# Editing a nanobody against a DUF5615 domain-containing protein

The site on this DUF5615 domain-containing protein from Halobacteria posed a mixed chemical problem. Acidic side chains lay beside a hydrophobic patch and a stretch of exposed backbone, so a binder had to accommodate charge, nonpolar surface and hydrogen-bonding groups close together.

Target sequence: MRILCDQNVPAKYVAAFRDADGVTVATVEDELEHDTADAEIAAHAERNQWVVFTNDEDFFVAGGNHGLLLFDQIEDPQPGDIVQAAQQINEVYANPSEIVESIPGNWV

Starting nanobody: QVQLVETGGGSVQAGDSLTLSCAASERIDGFFIMGWYRQVPGKEREPVAALRLRDDRTNYADSVEGRFTISRDNAKNTMYLRMSSLKPEDTAVYYCAALVRVDERNLKGYWGQGTQVTVSS

Folding the sequences together gives this model.
Amino acid sequence: MRILCDQNVPAKYVAAFRDADGVTVATVEDELEHDTADAEIAAHAERNQWVVFTNDEDFFVAGGNHGLLLFDQIEDPQPGDIVQAAQQINEVYANPSEIVESIPGNWV
Amino acid sequence: QVQLVETGGGSVQAGDSLTLSCAASERIDGFFIMGWYRQVPGKEREPVAALRLRDDRTNYADSVEGRFTISRDNAKNTMYLRMSSLKPEDTAVYYCAALVRVDERNLKGYWGQGTQVTVSS
């Protein structure tokens, strides 16, 4: 699973994805300019088959044909639960571009 | 699980108006976001219009601003896209989509099957 973390994703989640088996992770800062608009991030994700990880449900509006994993920053979920949820979602979706799910949710 | 069904597509002439409907299998007054996307074969799917159902805030693509209007009728569980001043470049398959709270902890996105709009010059 290829995960692109949005600009405001806390470092603990990026680090947890980097340690996870079967996960390739990048940040928007790694791939694009610092102030890249959401529409350009979405187009990049579609072209490169990234699933976008973000706390911003407005990414649903900006989206091209790419996967979306949403988390709730206020709940401050454990990084291990985020990774486990993402891995379980990856097992049930044949096409990552069709993923639109909140995590961890009831996946853990 | 939510089902979304688009209707109202068809073939029209440039300058005409057309209204698309998106009927949901559940009440939409609890949905977070509904929207319209379009895709021309061989191109990326692009956003057209979106509606936040809590406060009716709208977003439009620059290419349709001032010509298209998104709206809803909660009693009919239906979202609409009124398209006026149609141009040949508006030719595409139009999809409705929704971001829905499916339980206390989970959001999920849903897509319709699409409806064809063809605009002849």
């Amino acid at each position: 699973m290829r995960i692109l973390c949005d600009q405001n994703v806390p470092a603990k989640y990026v680090a947890a994805f980097r340690d996870a088996d079967g996960v390739t992770v990048a940040t928007v800062e790694d791939e694009l300019e610092h102030d890249t608009a959401d529409a350009e991030i979405a187009a990049h994700a579609e072209r490169n088959q990234w699933v976008v990880f973000t706390n911003d449900e407005d990414f649903f509006v900006a989206g091209g044909n790419h996967g979306l994993l949403l988390f709730d920053q206020i709940e401050d979920p454990q990084p291990g639960d985020i990774v486990q949820a993402a891995q379980q979602i990856n097992e049930v979706y044949a096409n990552p571009s069709e993923i639109v799910e909140s995590i961890p949710g009831n996946w853990v | 699980q939510v089902q979304l069904v688009e209707t109202g597509g068809g073939s029209v002439q440039a300058g005409d108006s057309l209204t698309l409907s998106c009927a949901a299998s559940e009440r939409i007054d609890g949905f977070f976001i509904m929207g319209w996307y379009r895709q021309v074969p061989g191109k990326e799917r692009e956003p057209v219009a979106a509606l936040r159902l809590r406060d009716d805030r709208t977003n439009y693509a620059d290419s349709v601003e001032g010509r298209f209007t998104i709206s809803r009728d909660n009693a009919k569980n239906t979202m609409y896209l009124r398209m006026s001043s149609l141009k040949p470049e508006d030719t595409a398959v139009y999809y409705c989509a929704a971001l829905v709270r499916v339980d206390e902890r989970n959001l999920k996105g849903y897509w319709g099957q699409g409806t064809q709009v063809t605009v002849s010059s």

All structures and effects described here came from computation, not from experiment. Numbering runs sequentially along each chain rather than by an antibody scheme. Each variant carried one edit to the binder and was compared with the template, meaning the best design up to that point.

## CDR2 and the CDR3 strand

The first edit was arginine 52 to tyrosine, in CDR2, where the arginine formed a salt bridge with target Asp58. Per the model, binding moved upward, and this variant became the template. Tyr52 both hydrogen-bonded to Asp58 and rested against it, while the binder's Arg45 gained a backbone hydrogen bond with target Gly64. A ring that offered surface as well as a polar group may have suited this spot better than charge alone.

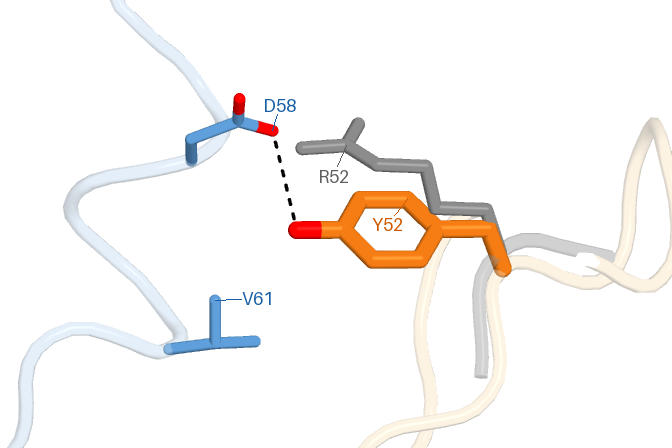
Arginine 52 to tyrosine near target Asp58 and Val61, with the old side chain gray, the new one orange and target residues blue. In every panel, a dashed line is a polar contact in that particular model; the discussion ignores those that don't recur across predictions.

Lysine 108 to tyrosine altered a CDR3 residue that lay against target Glu101 and formed a salt bridge with it. Carrying this edit, the modelled complex appeared far less stable than the template. The variant could not be placed reliably on the target, so its contacts were unknown. Lost charge, added bulk or both may have been responsible.

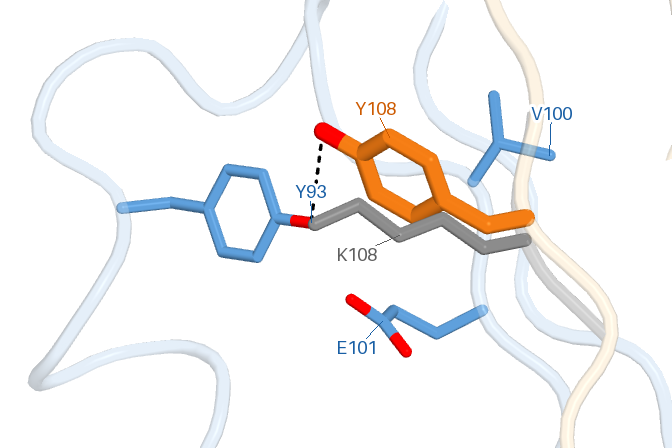
Lysine 108 to tyrosine, with target Tyr93, Val100 and Glu101.

Tyrosine 52 to tryptophan enlarged the ring that touched and hydrogen-bonded to target Asp58. The variant was predicted to bind about as strongly as the template, which was retained. Trp52 kept both interactions and also reached target Val61, although the binder's Arg54 lost a salt bridge with target Glu57. Either aromatic hydrogen-bond donor seemed to serve.

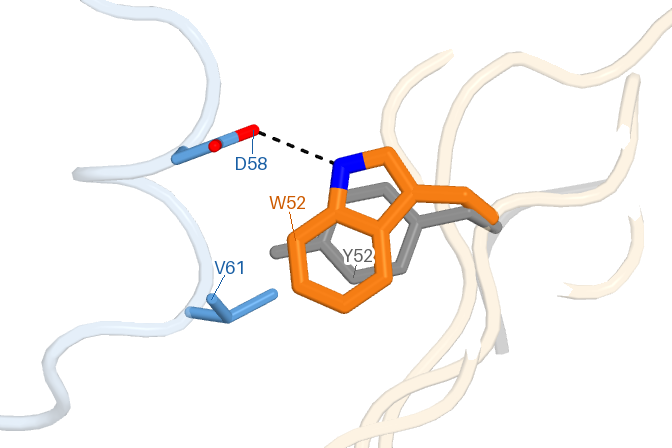
Tyrosine 52 to tryptophan, with target Asp58 and Val61.

## The hydrophobic patch and the CDR3 tip

Alanine 97 to phenylalanine changed a small residue at the base of CDR3 that touched target Phe60. The variant showed greatly reduced predicted binding. Phe97 contacted both Phe60 and target Val61, but the binder's Leu99 lost touch with target Glu57. The ring probably crowded its surroundings, a reminder that more contact need not mean a better fit.

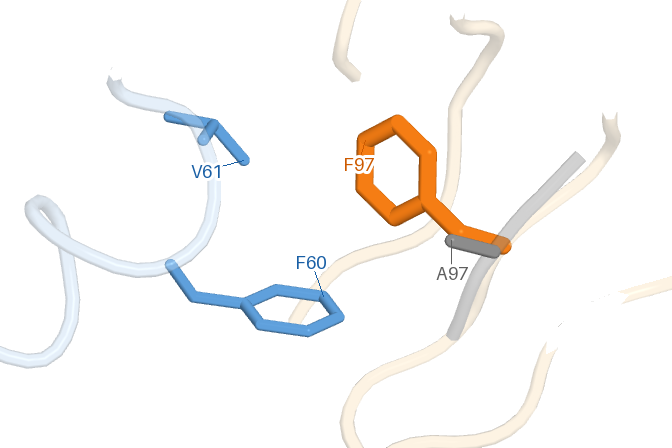
Alanine 97 to phenylalanine, with target Phe60 and Val61.

Asparagine 106 to glutamine lengthened a CDR3 side chain that touched target Gly105 and hydrogen-bonded to the target's own Asn106, including its backbone. The computed verdict was that binding worsened. Gln106 gave up those contacts for a hydrogen bond to target Glu101, and its neighbours in the loop also lost some packing. The extra methylene likely carried the amide past its original partners.

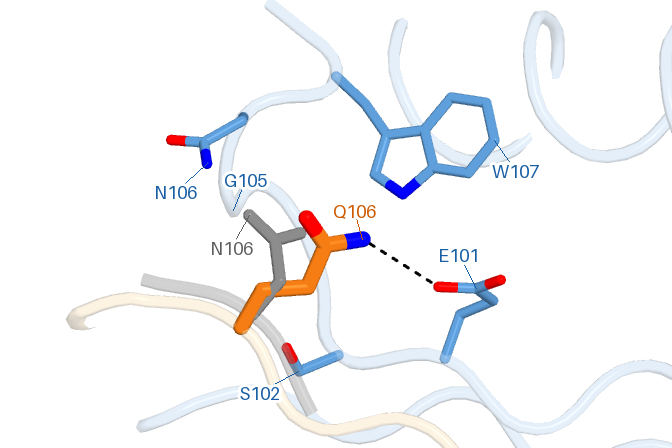
Asparagine 106 to glutamine, with target Glu101, Ser102, Gly105, Asn106 and Trp107.

Next door, arginine 105 to lysine replaced a residue that lay along target Gly105 and Asn106 and hydrogen-bonded to the glycine's backbone. In the model, binding moved neither up nor down appreciably, and the template stayed. Lys105 kept the packing without the hydrogen bond, suggesting that this bond contributed little.

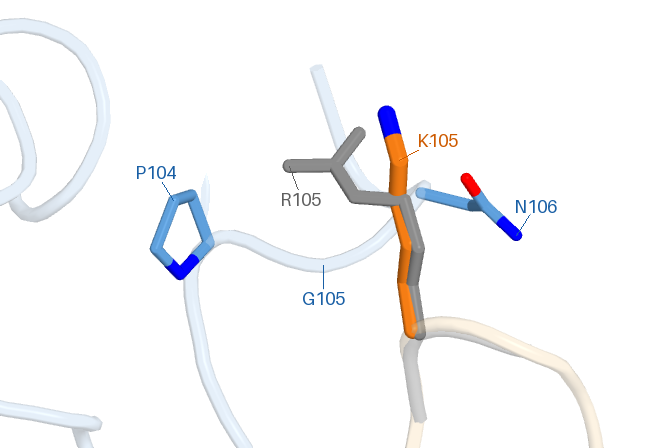
Arginine 105 to lysine, with target Pro104, Gly105 and Asn106.

Alanine 97 to lysine put a charge where the methyl group had met target Phe60. With this edit, the predicted complex looked much less stable. The binder shifted, Lys97 paired with target Glu91, and the binder's Ile33 and Tyr37 lost contacts. The charge was probably ill suited to the hydrophobic patch, and the new salt bridge did not compensate.

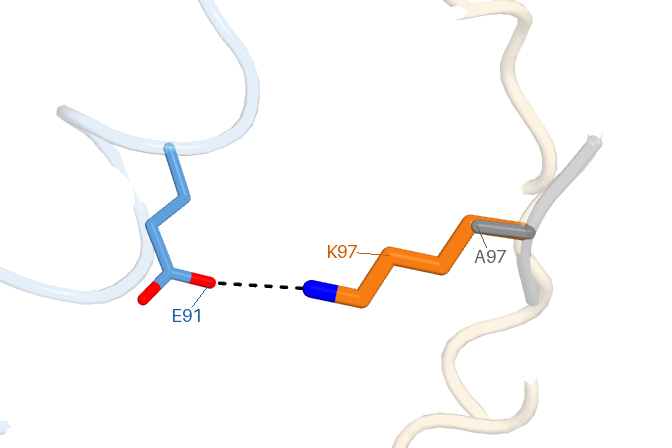
Alanine 97 to lysine, with target Glu91 and the old binder laid onto the new pose.

Alanine 97 to isoleucine placed a branched hydrocarbon at that same contact with target Phe60. The variant was expected to bind more strongly, and it became the template. Ile97 still lay against Phe60, and the binder's framework Tyr37 gained a hydrogen bond to the backbone of target Gly63, though Glu44 and Arg45 of the binder lost some packing. Isoleucine plausibly filled space that alanine left empty, without a ring's bulk or a lysine's charge.

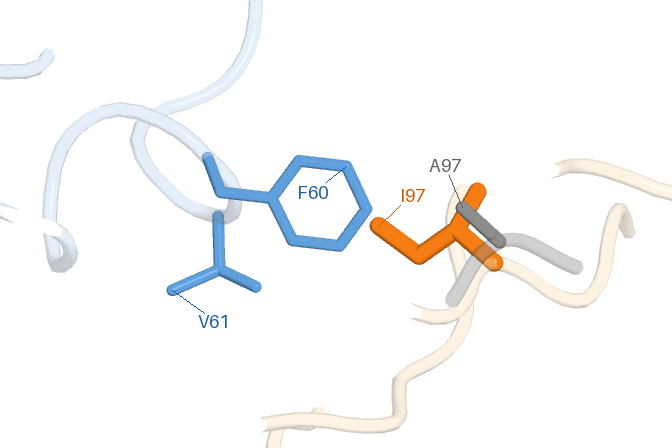
Alanine 97 to isoleucine, with target Phe60 and Val61.

## Around target Glu57

Phenylalanine 32 to arginine changed a CDR1 ring that leaned on target Glu57. The variant showed improved binding in the model and took over as the template. Arg32 formed a salt bridge with Glu57, while the binder's Arg54 lost its own. A positive side chain was probably a better neighbour for the carboxylate than a nonpolar ring.

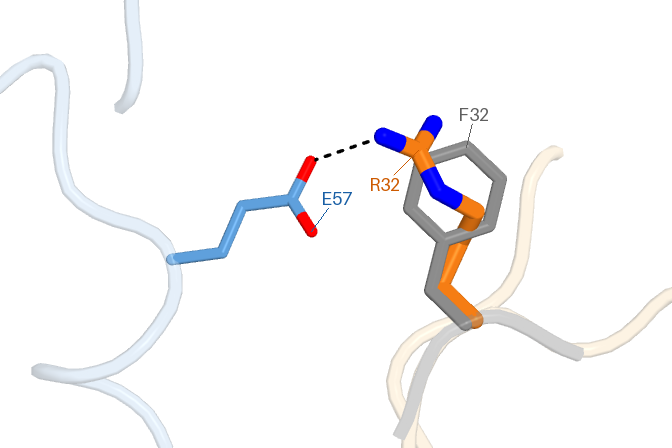
Phenylalanine 32 to arginine, with target Glu57.

Leucine 99 to tryptophan enlarged a CDR3 residue nestled among target Glu57, Phe60 and Leu70. Predicted binding was judged far worse. No dependable binding arrangement emerged, so the cause could only be inferred: a space that fitted leucine may have had no room for an indole.

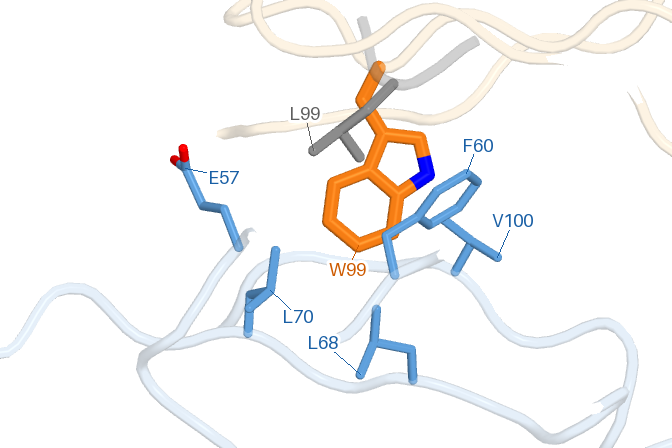
Leucine 99 to tryptophan, with target Glu57, Phe60, Leu68, Leu70 and Val100.

Isoleucine 33 to phenylalanine altered a CDR1 residue that touched target Glu57 and Phe60. According to the model, binding fell steeply. Phe33 kept Phe60 but exchanged Glu57 for target Val61. That modest change did not explain so large a drop, though the flat ring may have fitted poorly.

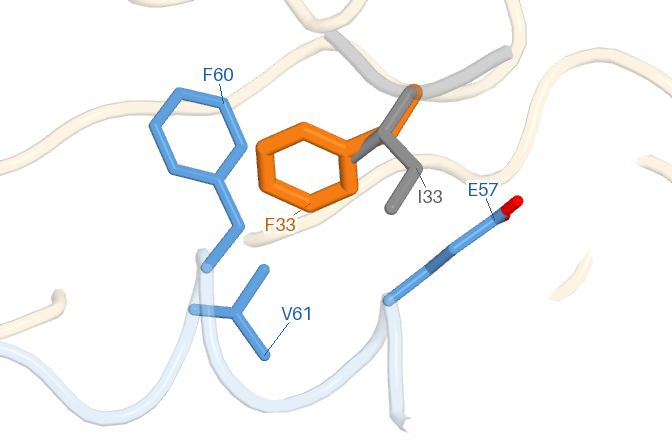
Isoleucine 33 to phenylalanine, with target Glu57, Phe60 and Val61.

Isoleucine 33 to aspartate introduced an acid at the same contact with target Glu57 and Phe60. The resulting complex was computed to be far less stable than the template. Asp33 touched target Val61, lost Phe60 and sat close to the negative charge of Glu57. Repulsion and lost hydrophobic contact probably acted together.

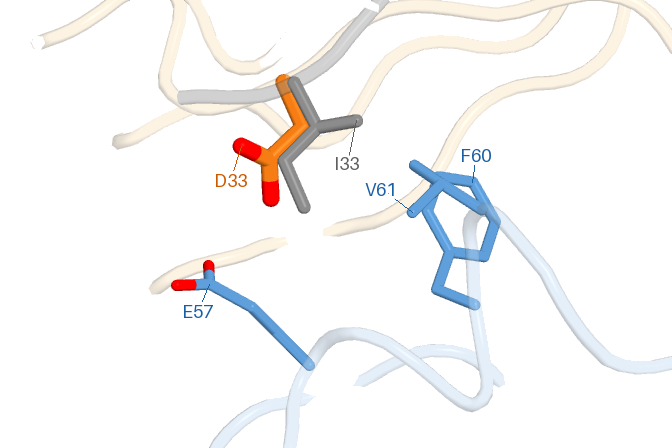
Isoleucine 33 to aspartate, with target Glu57, Phe60 and Val61.

## The CDR3 tip and the Asp58 contact

Arginine 105 to asparagine shortened and neutralized the residue that lay along target Gly105 and Asn106 and bonded to the glycine's backbone. The variant was predicted to bind about as well as the template and was not adopted. Asn105 still touched Gly105 and hydrogen-bonded to target Asn106. Evidently this position needed neither length nor charge.

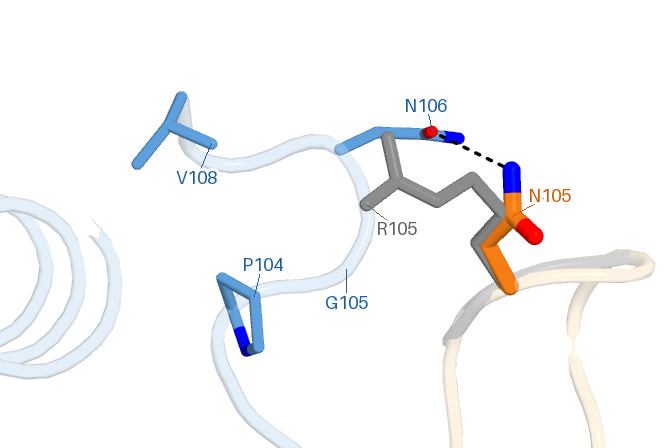
Arginine 105 to asparagine, with target Pro104, Gly105, Asn106 and Val108.

Tyrosine 52 to arginine restored the starting residue in place of the ring that touched and hydrogen-bonded to target Asp58. The variant showed sharply reduced computed binding. Arg52 made no persistent contact with the target, not even its original salt bridge. The template by then carried Ile97 and Arg32, so context may have mattered, but both comparisons favored tyrosine.

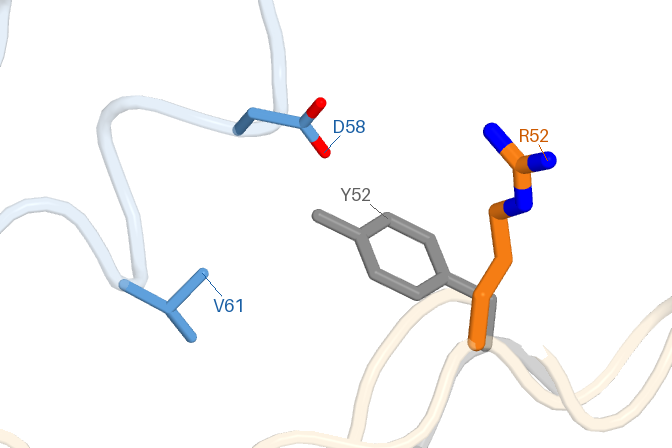
Tyrosine 52 to arginine, with target Asp58 and Val61.

## The CDR3 base and strand

Isoleucine 97 to tyrosine exchanged the branched chain against target Phe60 for a phenol. The model's verdict was much weaker binding. Tyr97 touched Phe60 and target Val61, but the binder's Tyr37 lost contact with Val61 and target Gly63, including its hydrogen bond to the latter. As with phenylalanine, the ring seemed too large.

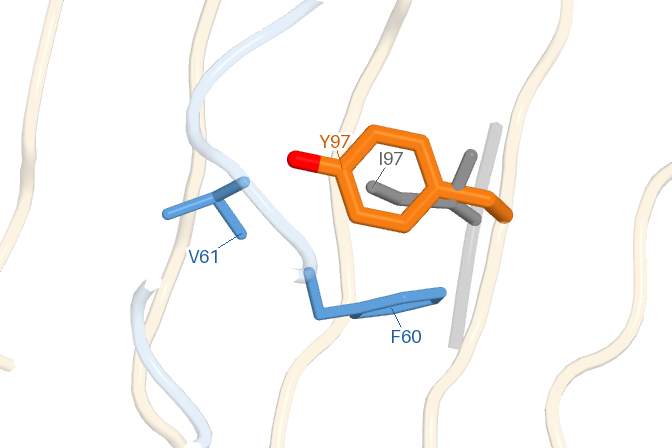
Isoleucine 97 to tyrosine, with target Phe60 and Val61.

Glycine 109 to tyrosine added a side chain to a CDR3 residue whose backbone hydrogen-bonded to that of target Val100. Modelled binding dropped far below the template's. The complex could not be modelled with confidence. Glycine may have permitted a close approach or a backbone shape that tyrosine prevented.

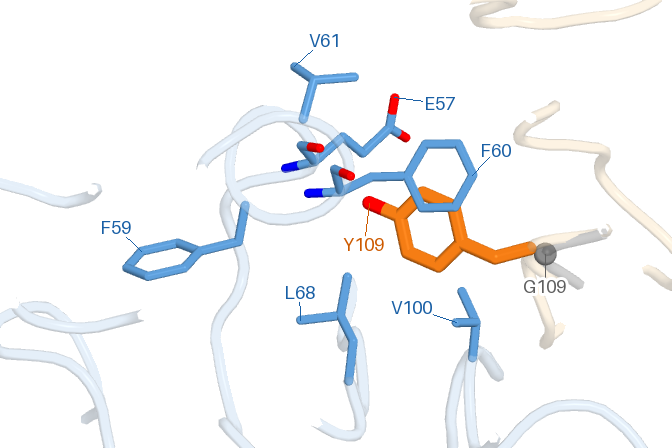
Glycine 109 to tyrosine, laid onto the earlier design's pose, with target Glu57, Phe59, Phe60, Val61, Leu68 and Val100.

Lysine 108 to histidine replaced the residue that touched target Glu101 and paired with its charge. Carrying this edit, the predicted complex appeared about as stable as the template, which was kept. His108 lay against Glu101 and hydrogen-bonded to it. A salt bridge thus seemed dispensable, and tyrosine's earlier result may have owed more to size or shape than to lost charge.

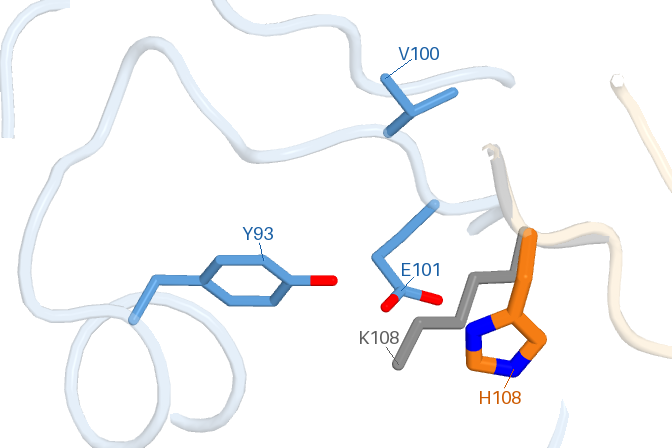
Lysine 108 to histidine, with target Tyr93, Val100 and Glu101.

Leucine 99 to lysine brought a positive charge into the space bounded by target Glu57, Phe60 and Leu70. The variant was expected to bind far more weakly than the template. No trustworthy placement was found. Despite the nearby glutamate, burying a charge against hydrophobic residues was probably too costly.

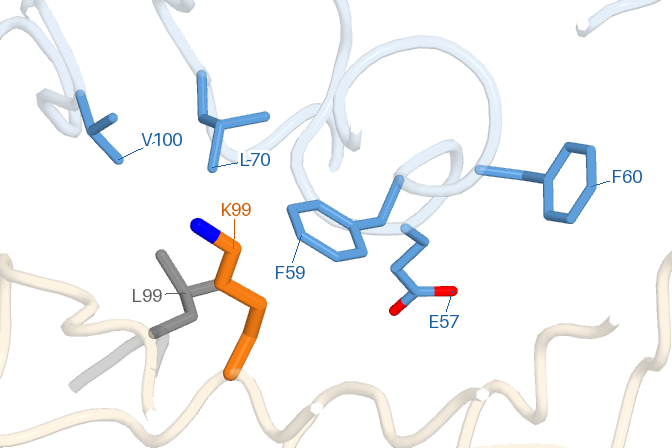
Leucine 99 to lysine, with target Glu57, Phe59, Phe60, Leu70 and Val100.

## What the target asked of a binder

The best design combined arginine 52 to tyrosine, alanine 97 to isoleucine and phenylalanine 32 to arginine. It was predicted to bind far better than the starting nanobody, with a confidently modelled interface.

Final sequence: QVQLVETGGGSVQAGDSLTLSCAASERIDGFRIMGWYRQVPGKEREPVAALYLRDDRTNYADSVEGRFTISRDNAKNTMYLRMSSLKPEDTAVYYCIALVRVDERNLKGYWGQGTQVTVSS

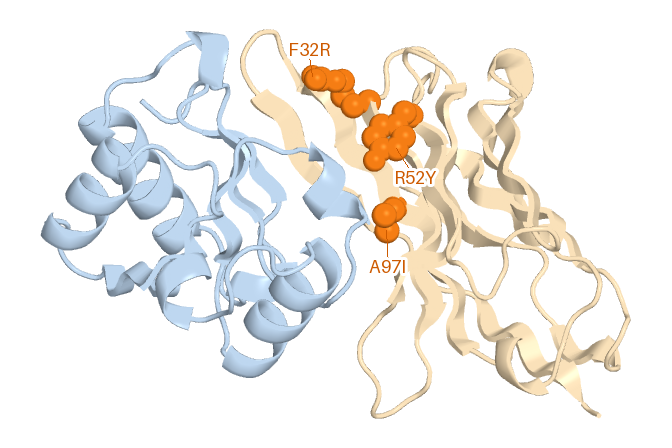
The final complex, with the target pale blue, the binder pale orange and side chains that differ from the start as orange spheres.

The predictions favored medium-sized aliphatic side chains around target Phe60, supplied by the binder's Ile33, Ile97 and Leu99. Beside this core, they favored arginine at binder position 32 for target Glu57, and an aromatic hydrogen-bond donor at position 52 for target Asp58. An acid on the target therefore did not always call for a positive partner.

Along CDR3, the favored design kept Gly109 and Leu107 paired with the backbone of target Val100 and Ser102, and kept the binder's Asn106 against the target loop. Lysine or histidine served at position 108, while position 105 accepted arginine, lysine or asparagine. The predictions argued against aromatic rings or charges at binder positions 33, 97 and 99, tyrosine at 108 or 109, and a longer amide at 106.